# Reading a minibinder's interface with a Giardia thioredoxin domain protein

The target, a thioredoxin domain-containing protein from Giardia intestinalis: MASMHSTDCLGDSGMRQLDVLVFMPDERTQRLFVVQRQQEFLTAIAIQQPRIAEVRVQMHNMRDKEGYTVKYGITAVPTWVFLRDGRELGRIVLEPQRSFTEEIERILKTSTGE

The starting binder, 69 residues long: MSEEEEVETKKKSVDMTVTIKGKTFRLKGDVEKKQSKNTTTYTYRTLDLDLTPEQRKALYKVMFAILLQ

The predicted pose of the binder on its target:
Amino acid sequence: MASMHSTDCLGDSGMRQLDVLVFMPDERTQRLFVVQRQQEFLTAIAIQQPRIAEVRVQMHNMRDKEGYTVKYGITAVPTWVFLRDGRELGRIVLEPQRSFTEEIERILKTSTGE
Amino acid sequence: MSEEEEVETKKKSVDMTVTIKGKTFRLKGDVEKKQSKNTTTYTYRTLDLDLTPEQRKALYKVMFAILLQ
């Protein structure tokens, strides 16, 4: 078994996924989050969860779509909801005063059994 | 009005070699942007498991930079 190339399909049975639903007031604010904050967000996830092979960030605006906002009980924006396998791990409501890193670490400790 | 079906997908691959503290690593990943009428989804995949946190951080930064291109 010469699997020296870890560049191929090693993400088959051991892959873990994280979904993040992002609720913003409008498309402009949504775009600003992507440009200004998403790298910090992804970096925090990459550091905290070595076994996550896929991160999906779903951007929603609140302009008049009730499905996701009702399902997840969104009463304030911005809000970030963290999911795995359809189950909520936690959420961040309104921009954190300290850092996304601290908030993400808190939420993801639950998913690792800490 | 039928609003589904209009999904645009842009996918870009990363296959890069980086040197970290004198050691060279090959990092592979995918980034995908799906855009529909009401939702934009960004997907970031690492194709290599067992990366160190430093390697994952480097890969995510590159995938994000490519997505902004």

The site consists of a target helix running from about Q30 to I47, a loop from Q49 to A53, and a strand from E54 to N61. The binder's third strand pairs with that strand through backbone hydrogen bonds, while a binder helix lies against the target helix.

Every structure and binding outcome here comes from computation, not experiment. Each mutant is compared with the baseline, the best design so far. Edits always name binder residues.

## The loops around the binder's third strand

L47P alters a loop leucine just past the strand that has no steady contact with the target. Honestly, the mutant looks like an improvement in predicted binding. P47 itself only grazes target A53, but other binder residues settle in: T46 hydrogen-bonds to the backbone of target I52, L49 rests on target R51, and R56 on target I52. Proline restricts the backbone, so it may hold the loop in a shape that suits these contacts. L47P joins the baseline.

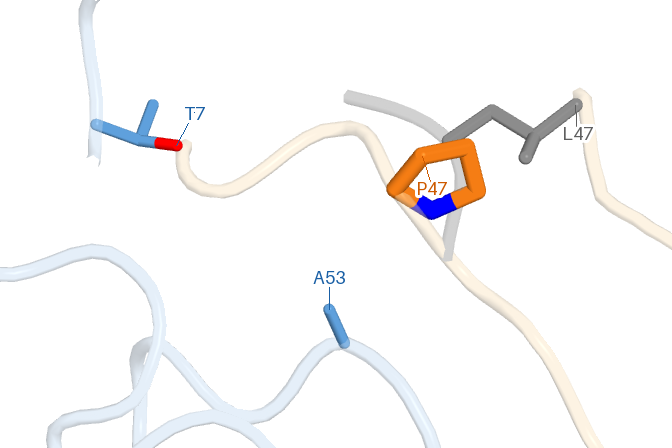
L47P near target T7 and A53, with the old side chain in gray, the new one in orange and target residues in blue. In every panel, a dashed line is a polar contact in that particular model; the text goes by what most predictions agree on, which may be fewer bonds.

At the strand's other end, binder N38 brushes target M59 and D64. The edit is N38D, and the predicted outcome is essentially no change. The aspartate lies against target D64 despite their shared negative charge. Water probably softens the repulsion at this edge of the site. The baseline keeps N38.

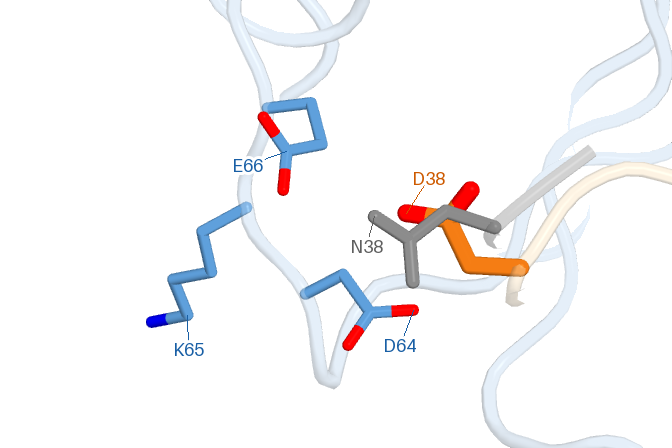
N38D beside target D64, K65 and E66.

L49E replaces a loop leucine that leans on target R16 and R51. It would seem that this leaves predicted affinity about where it was. The glutamate only skims target G14, forming no salt bridge with either arginine. Binder Y42 gains contact with target Q38 while binder R56 loses target I52, so small changes may cancel. L49 stays.

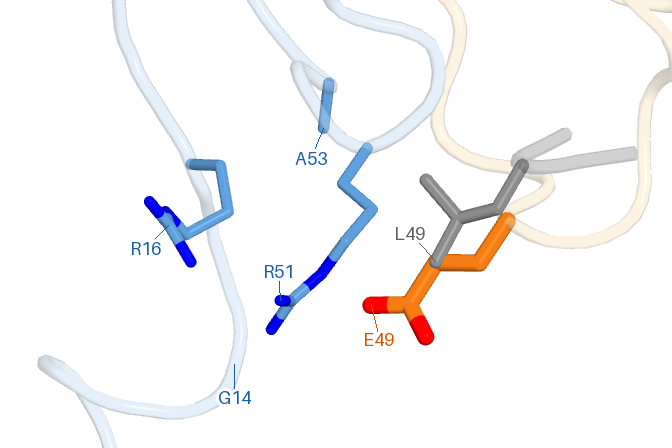
L49E with target G14, R16, R51 and A53.

## The paired strand and its surroundings

Y44E changes the middle of the strand, where the tyrosine hydrogen-bonds to target Q38, packs against Q38 and L42, and pairs its backbone with V55. For this variant, predicted affinity declines sharply. No convincing bound arrangement emerges. Glutamate likely cannot replace the ring's broad nonpolar surface, and burying its charge beside a leucine would be costly. Y44 stays.

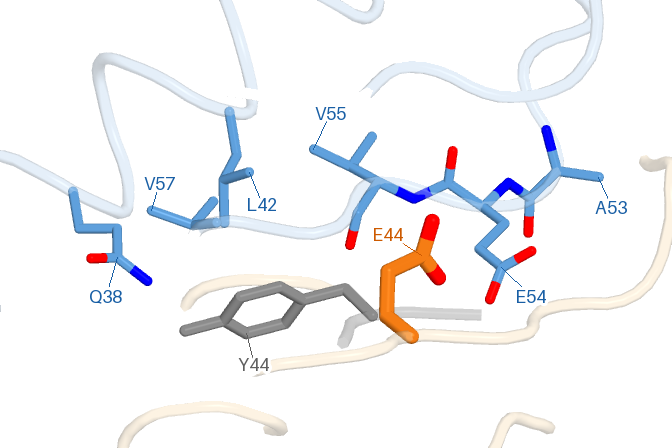
Y44E laid onto the earlier design's pose, near target Q38, L42, V55 and V57.

R45Y/P53N edits a strand arginine that forms a salt bridge with target E54, along with a helix proline that just reaches target A46. Predicted binding is diminished. Y45 lies against target A53 and E54 without the charge pairing, and N53 brushes target A46 and I47. Binder T46 and R56 also lose their hydrogen bond and packing, respectively, with target I52. Losing the salt bridge is a plausible cause, but the edits cannot be separated, and neither is kept.

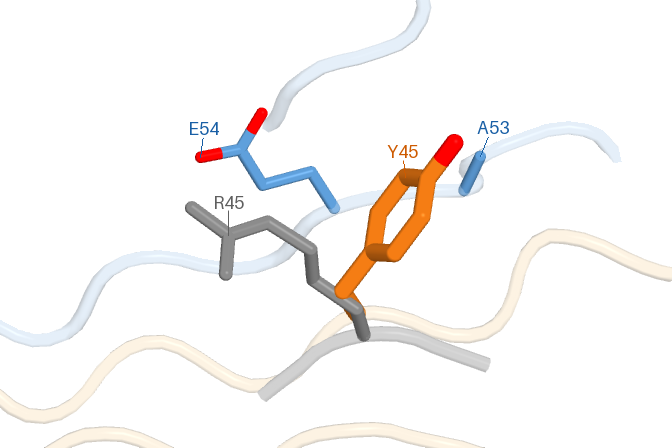
R45Y beside target A53 and E54.

N38H returns to the loop asparagine that lightly touches target M59 and D64. This variant is expected to bind about as well as the baseline. Histidine keeps only a faint contact with M59, suggesting that this side chain contributes little. The baseline is unchanged.

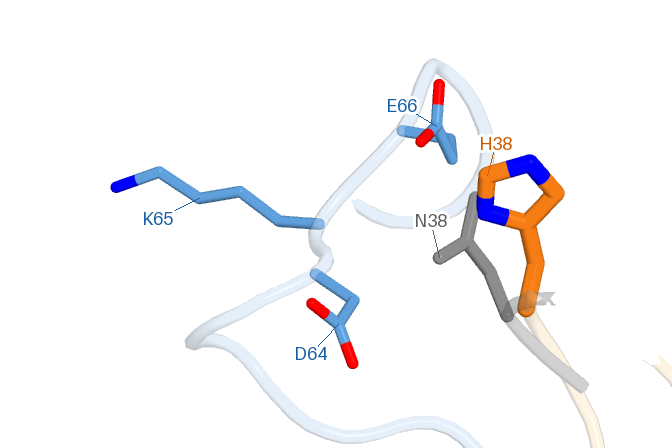
N38H near target D64, K65 and E66.

Y60Q changes the binder helix, where the tyrosine sits against target L42. Honestly, the prediction looks like a large step backward. The glutamine touches target A46 instead, and the binder shifts: its Y42 leaves target V34 and M59, and its Y44 loses the hydrogen bond to target Q38. The large ring probably acts as a brace that positions helix and strand together. Y60 is retained.

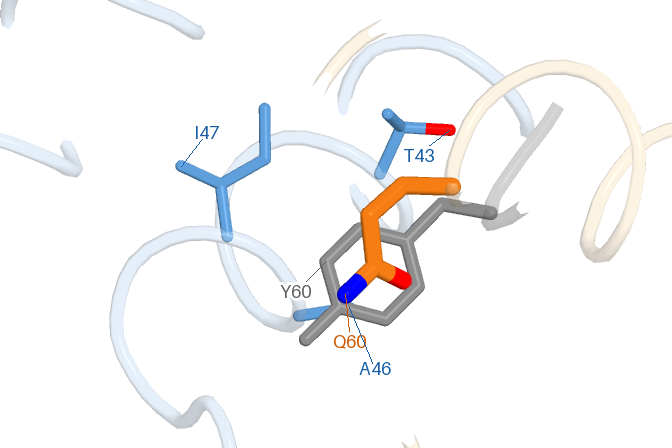
Y60Q with target T43, A46 and I47, the old binder laid onto the new pose.

N38W/K61L combines edits to the asparagine near target M59 and D64 and to a helix lysine resting on target Q39. The computed outcome for binding is no real change. W38 packs against target R63 and D64 and makes a backbone hydrogen bond with N61. L61 still meets target Q39, while binder R56 loses target I52. Extra contacts at the rim evidently need not add up to a better design, although the two edits could offset each other. Neither is carried forward.

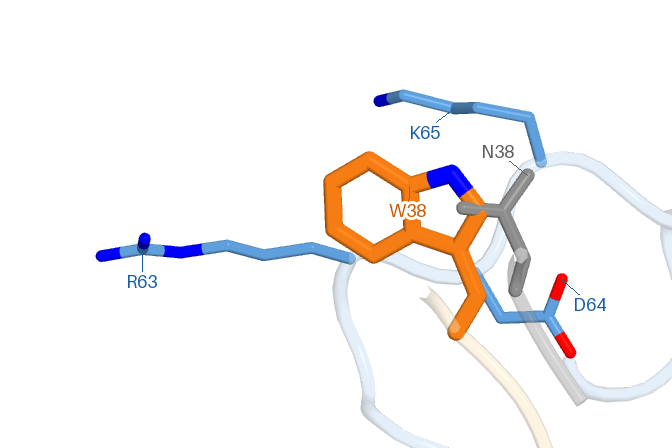
N38W beside target R63, D64 and K65.

## The binder helix and the target's helix and loop

R45Q/R56E replaces two arginines. R45 pairs with target E54, while R56 packs against target A46 and I52 and hydrogen-bonds to the backbone of P50 and I52. It would seem that the pair leaves predicted affinity far lower. The complex can no longer be placed reliably. Glutamine cannot form the salt bridge, and glutamate would present negative charge to backbone oxygens that need a hydrogen-bond donor. Either could contribute, and both arginines stay.

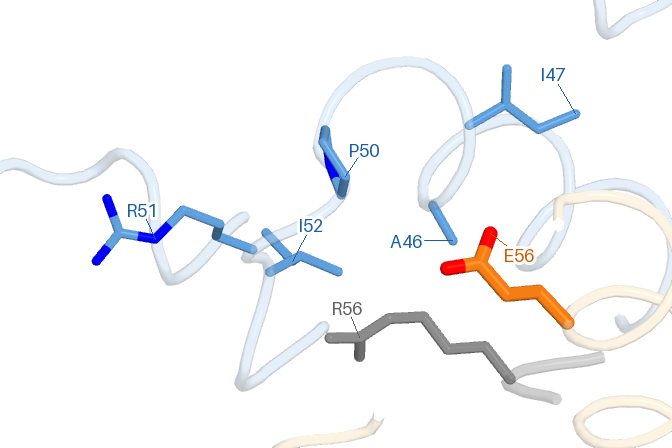
R56E laid onto the earlier design's pose, near target A46, P50, R51 and I52.

T39K/Y60K edits a strand threonine touching target Q58 and the tyrosine on target L42. For this variant, modelled affinity falls steeply. There is no dependable pose to inspect. Given Y60Q, loss of the ring is the likelier cause, though T39K has no separate test. Both edits are dropped.

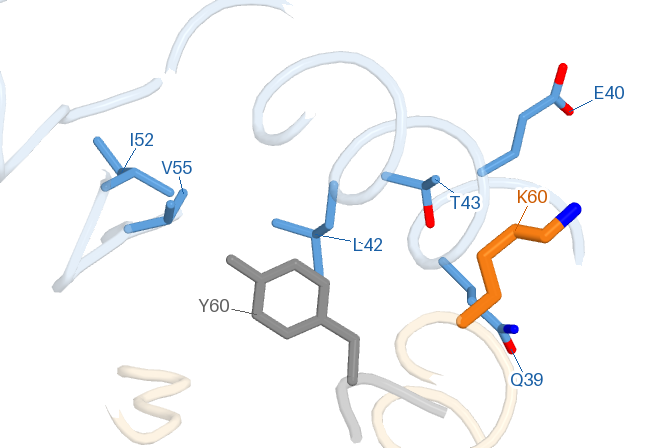
Y60K laid onto the earlier design's pose, near target Q39, L42, T43 and V55.

Y60H puts a different ring in place of the tyrosine that contacts target L42. Predicted binding is greatly diminished, again without a trustworthy bound structure. Histidine is aromatic, but smaller and more polar, so the position appears to need tyrosine's size and nonpolar surface as well as a flat shape. The baseline keeps Y60.

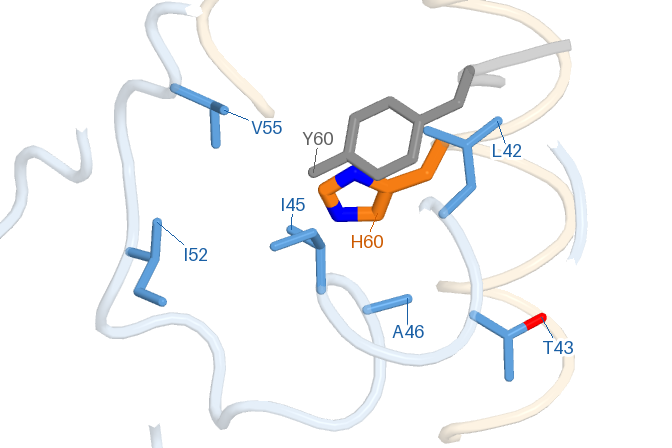
Y60H among target L42, T43, A46, I52 and V55.

R45P/R56K revisits the arginines that engage target E54 and the region from A46 to I52. This variant is predicted to be a weaker binder than the baseline. P45 makes no lasting contact, and K56 only grazes target I47. The strand pairing also slips by two residues: binder T40 now bonds to target V57 instead of M59, binder N38 takes over M59, and binder Y42 loses V57 and V34. Proline fits strands poorly, and lysine lacks arginine's broad hydrogen-bonding head, so either may be responsible. Neither is kept.

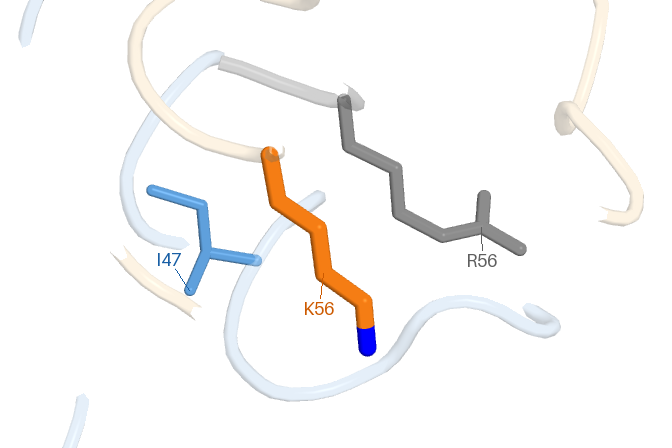
R56K near target I47, the old binder laid onto the new pose.

L49E/Y60K replaces the leucine on target R16 and R51 and the tyrosine on target L42. Honestly, this mutant looks like a major setback for predicted binding. No credible pose is found. Because L49E alone makes little difference, Y60K is the probable cause, consistent with every other replacement of Y60. The baseline stands.

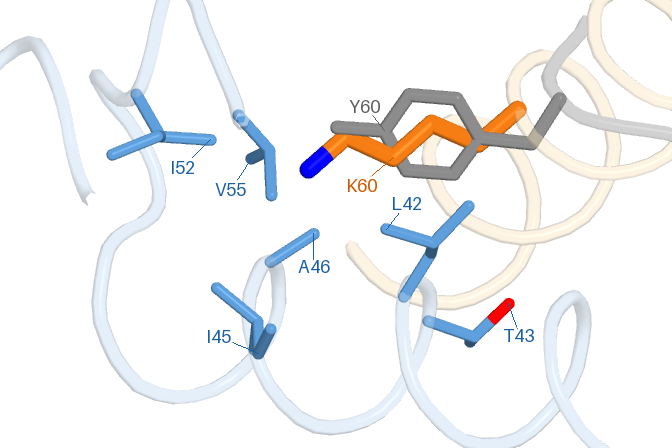
Y60K laid onto the earlier design's pose, among target L42, I45, A46, I52 and V55.

R56V changes, on its own, the arginine that touches target A46 and bonds to the backbone of P50 and I52. The predicted outcome for binding is a decline. Valine keeps the A46 contact but has neither the reach nor the donors to engage the loop. Both probably matter here, which also fits the mutants carrying lysine or glutamate. R56 stays.

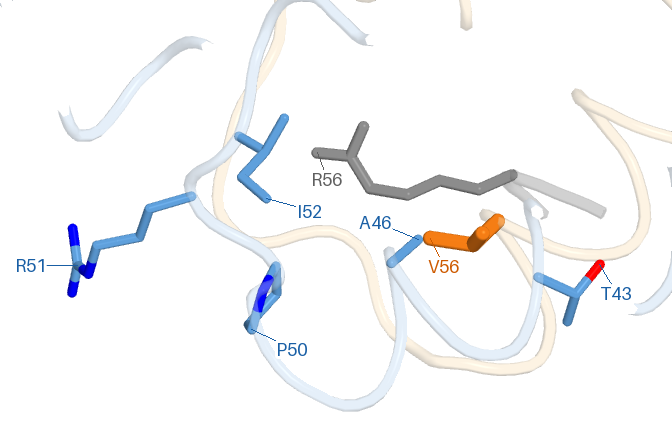
R56V with target A46, P50, R51 and I52.

## Along the face of the target helix

F64L edits a helix phenylalanine that, in the baseline, rests on target V34. It would seem that this leaves predicted affinity higher. The leucine sits against target Q38 and Q39, and binder K57 gains contact with target A46. A smaller, more adaptable nonpolar side chain may let the helices fit together more closely. F64L enters the baseline.

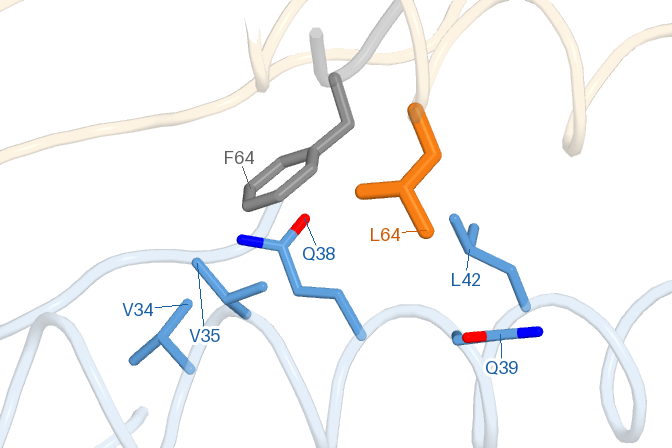
F64L beside target V34, V35, Q38, Q39 and L42.

Y42W enlarges a strand tyrosine that packs against target V34, Q38 and M59 and pairs its backbone with V57. For this variant, computed affinity declines heavily. Tryptophan touches only V57, without that backbone bond. The losses spread: binder T43 leaves target R56, binder T46 loses its bond to target I52, and binder K57 leaves target A46. The double ring seems too bulky for the space between the target's helix and strand. Y42 is retained.

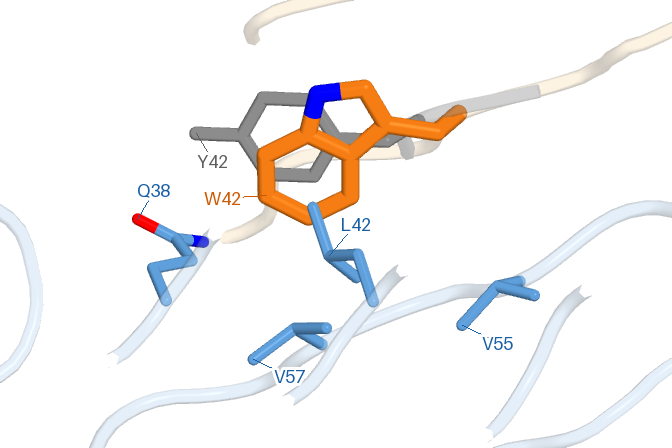
Y42W with target Q38, L42, V55 and V57, the old binder laid onto the new pose.

K33R/K57I changes a lysine on the binder's second strand, which has no steady target contact, and a helix lysine touching target A46. Predicted binding is enhanced. R33 remains off the interface, while I57 packs against both target T43 and A46. A compact nonpolar side chain plausibly suits their methyl groups better than lysine does, but without separate tests neither edit can take the credit. Both are carried forward.

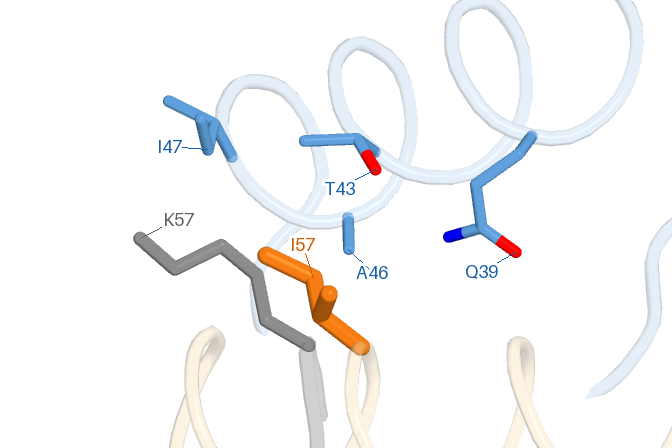
K57I beside target Q39, T43, A46 and I47.

## What this target wants

The best design carries K33R/L47P/K57I/F64L and is predicted to bind far better than the start, with a confidently modelled interface.

Its sequence: MSEEEEVETKKKSVDMTVTIKGKTFRLKGDVERKQSKNTTTYTYRTPDLDLTPEQRIALYKVMLAILLQ

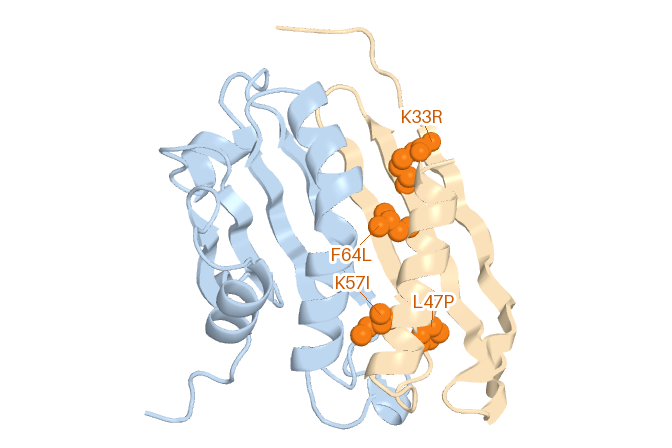
The whole final complex, with the target in pale blue, the binder in pale orange and side chains that differ from the start as orange spheres.

The predictions favor a binder strand whose T40, Y42, Y44 and T46 pair with the backbone of target M59, V57, V55 and A53. Tyrosines at binder positions 42, 44 and 60 appear to carry the central packing: the first against target V34 and M59, the second against Q38 and L42, and the third against L42 and A46.

Around them, the models prefer proline at binder position 47 and moderately sized nonpolar side chains facing the target helix, namely leucine at 64 and, less certainly, isoleucine at 57. Arginine is favored at 56 and, on evidence from paired edits only, at 45 beside target E54. Their exact roles are uncertain, since the final model retains their packing but not the earlier backbone hydrogen bonds or salt bridge. It does show a salt bridge between binder D50 and target R51.

Binder positions 38 and 49 tolerate the changes tried, with no predicted gain. The predictions argue against extra bulk at 42, negative charge at 44, smaller polar or charged residues at 60, and edits that pull the paired strands out of register.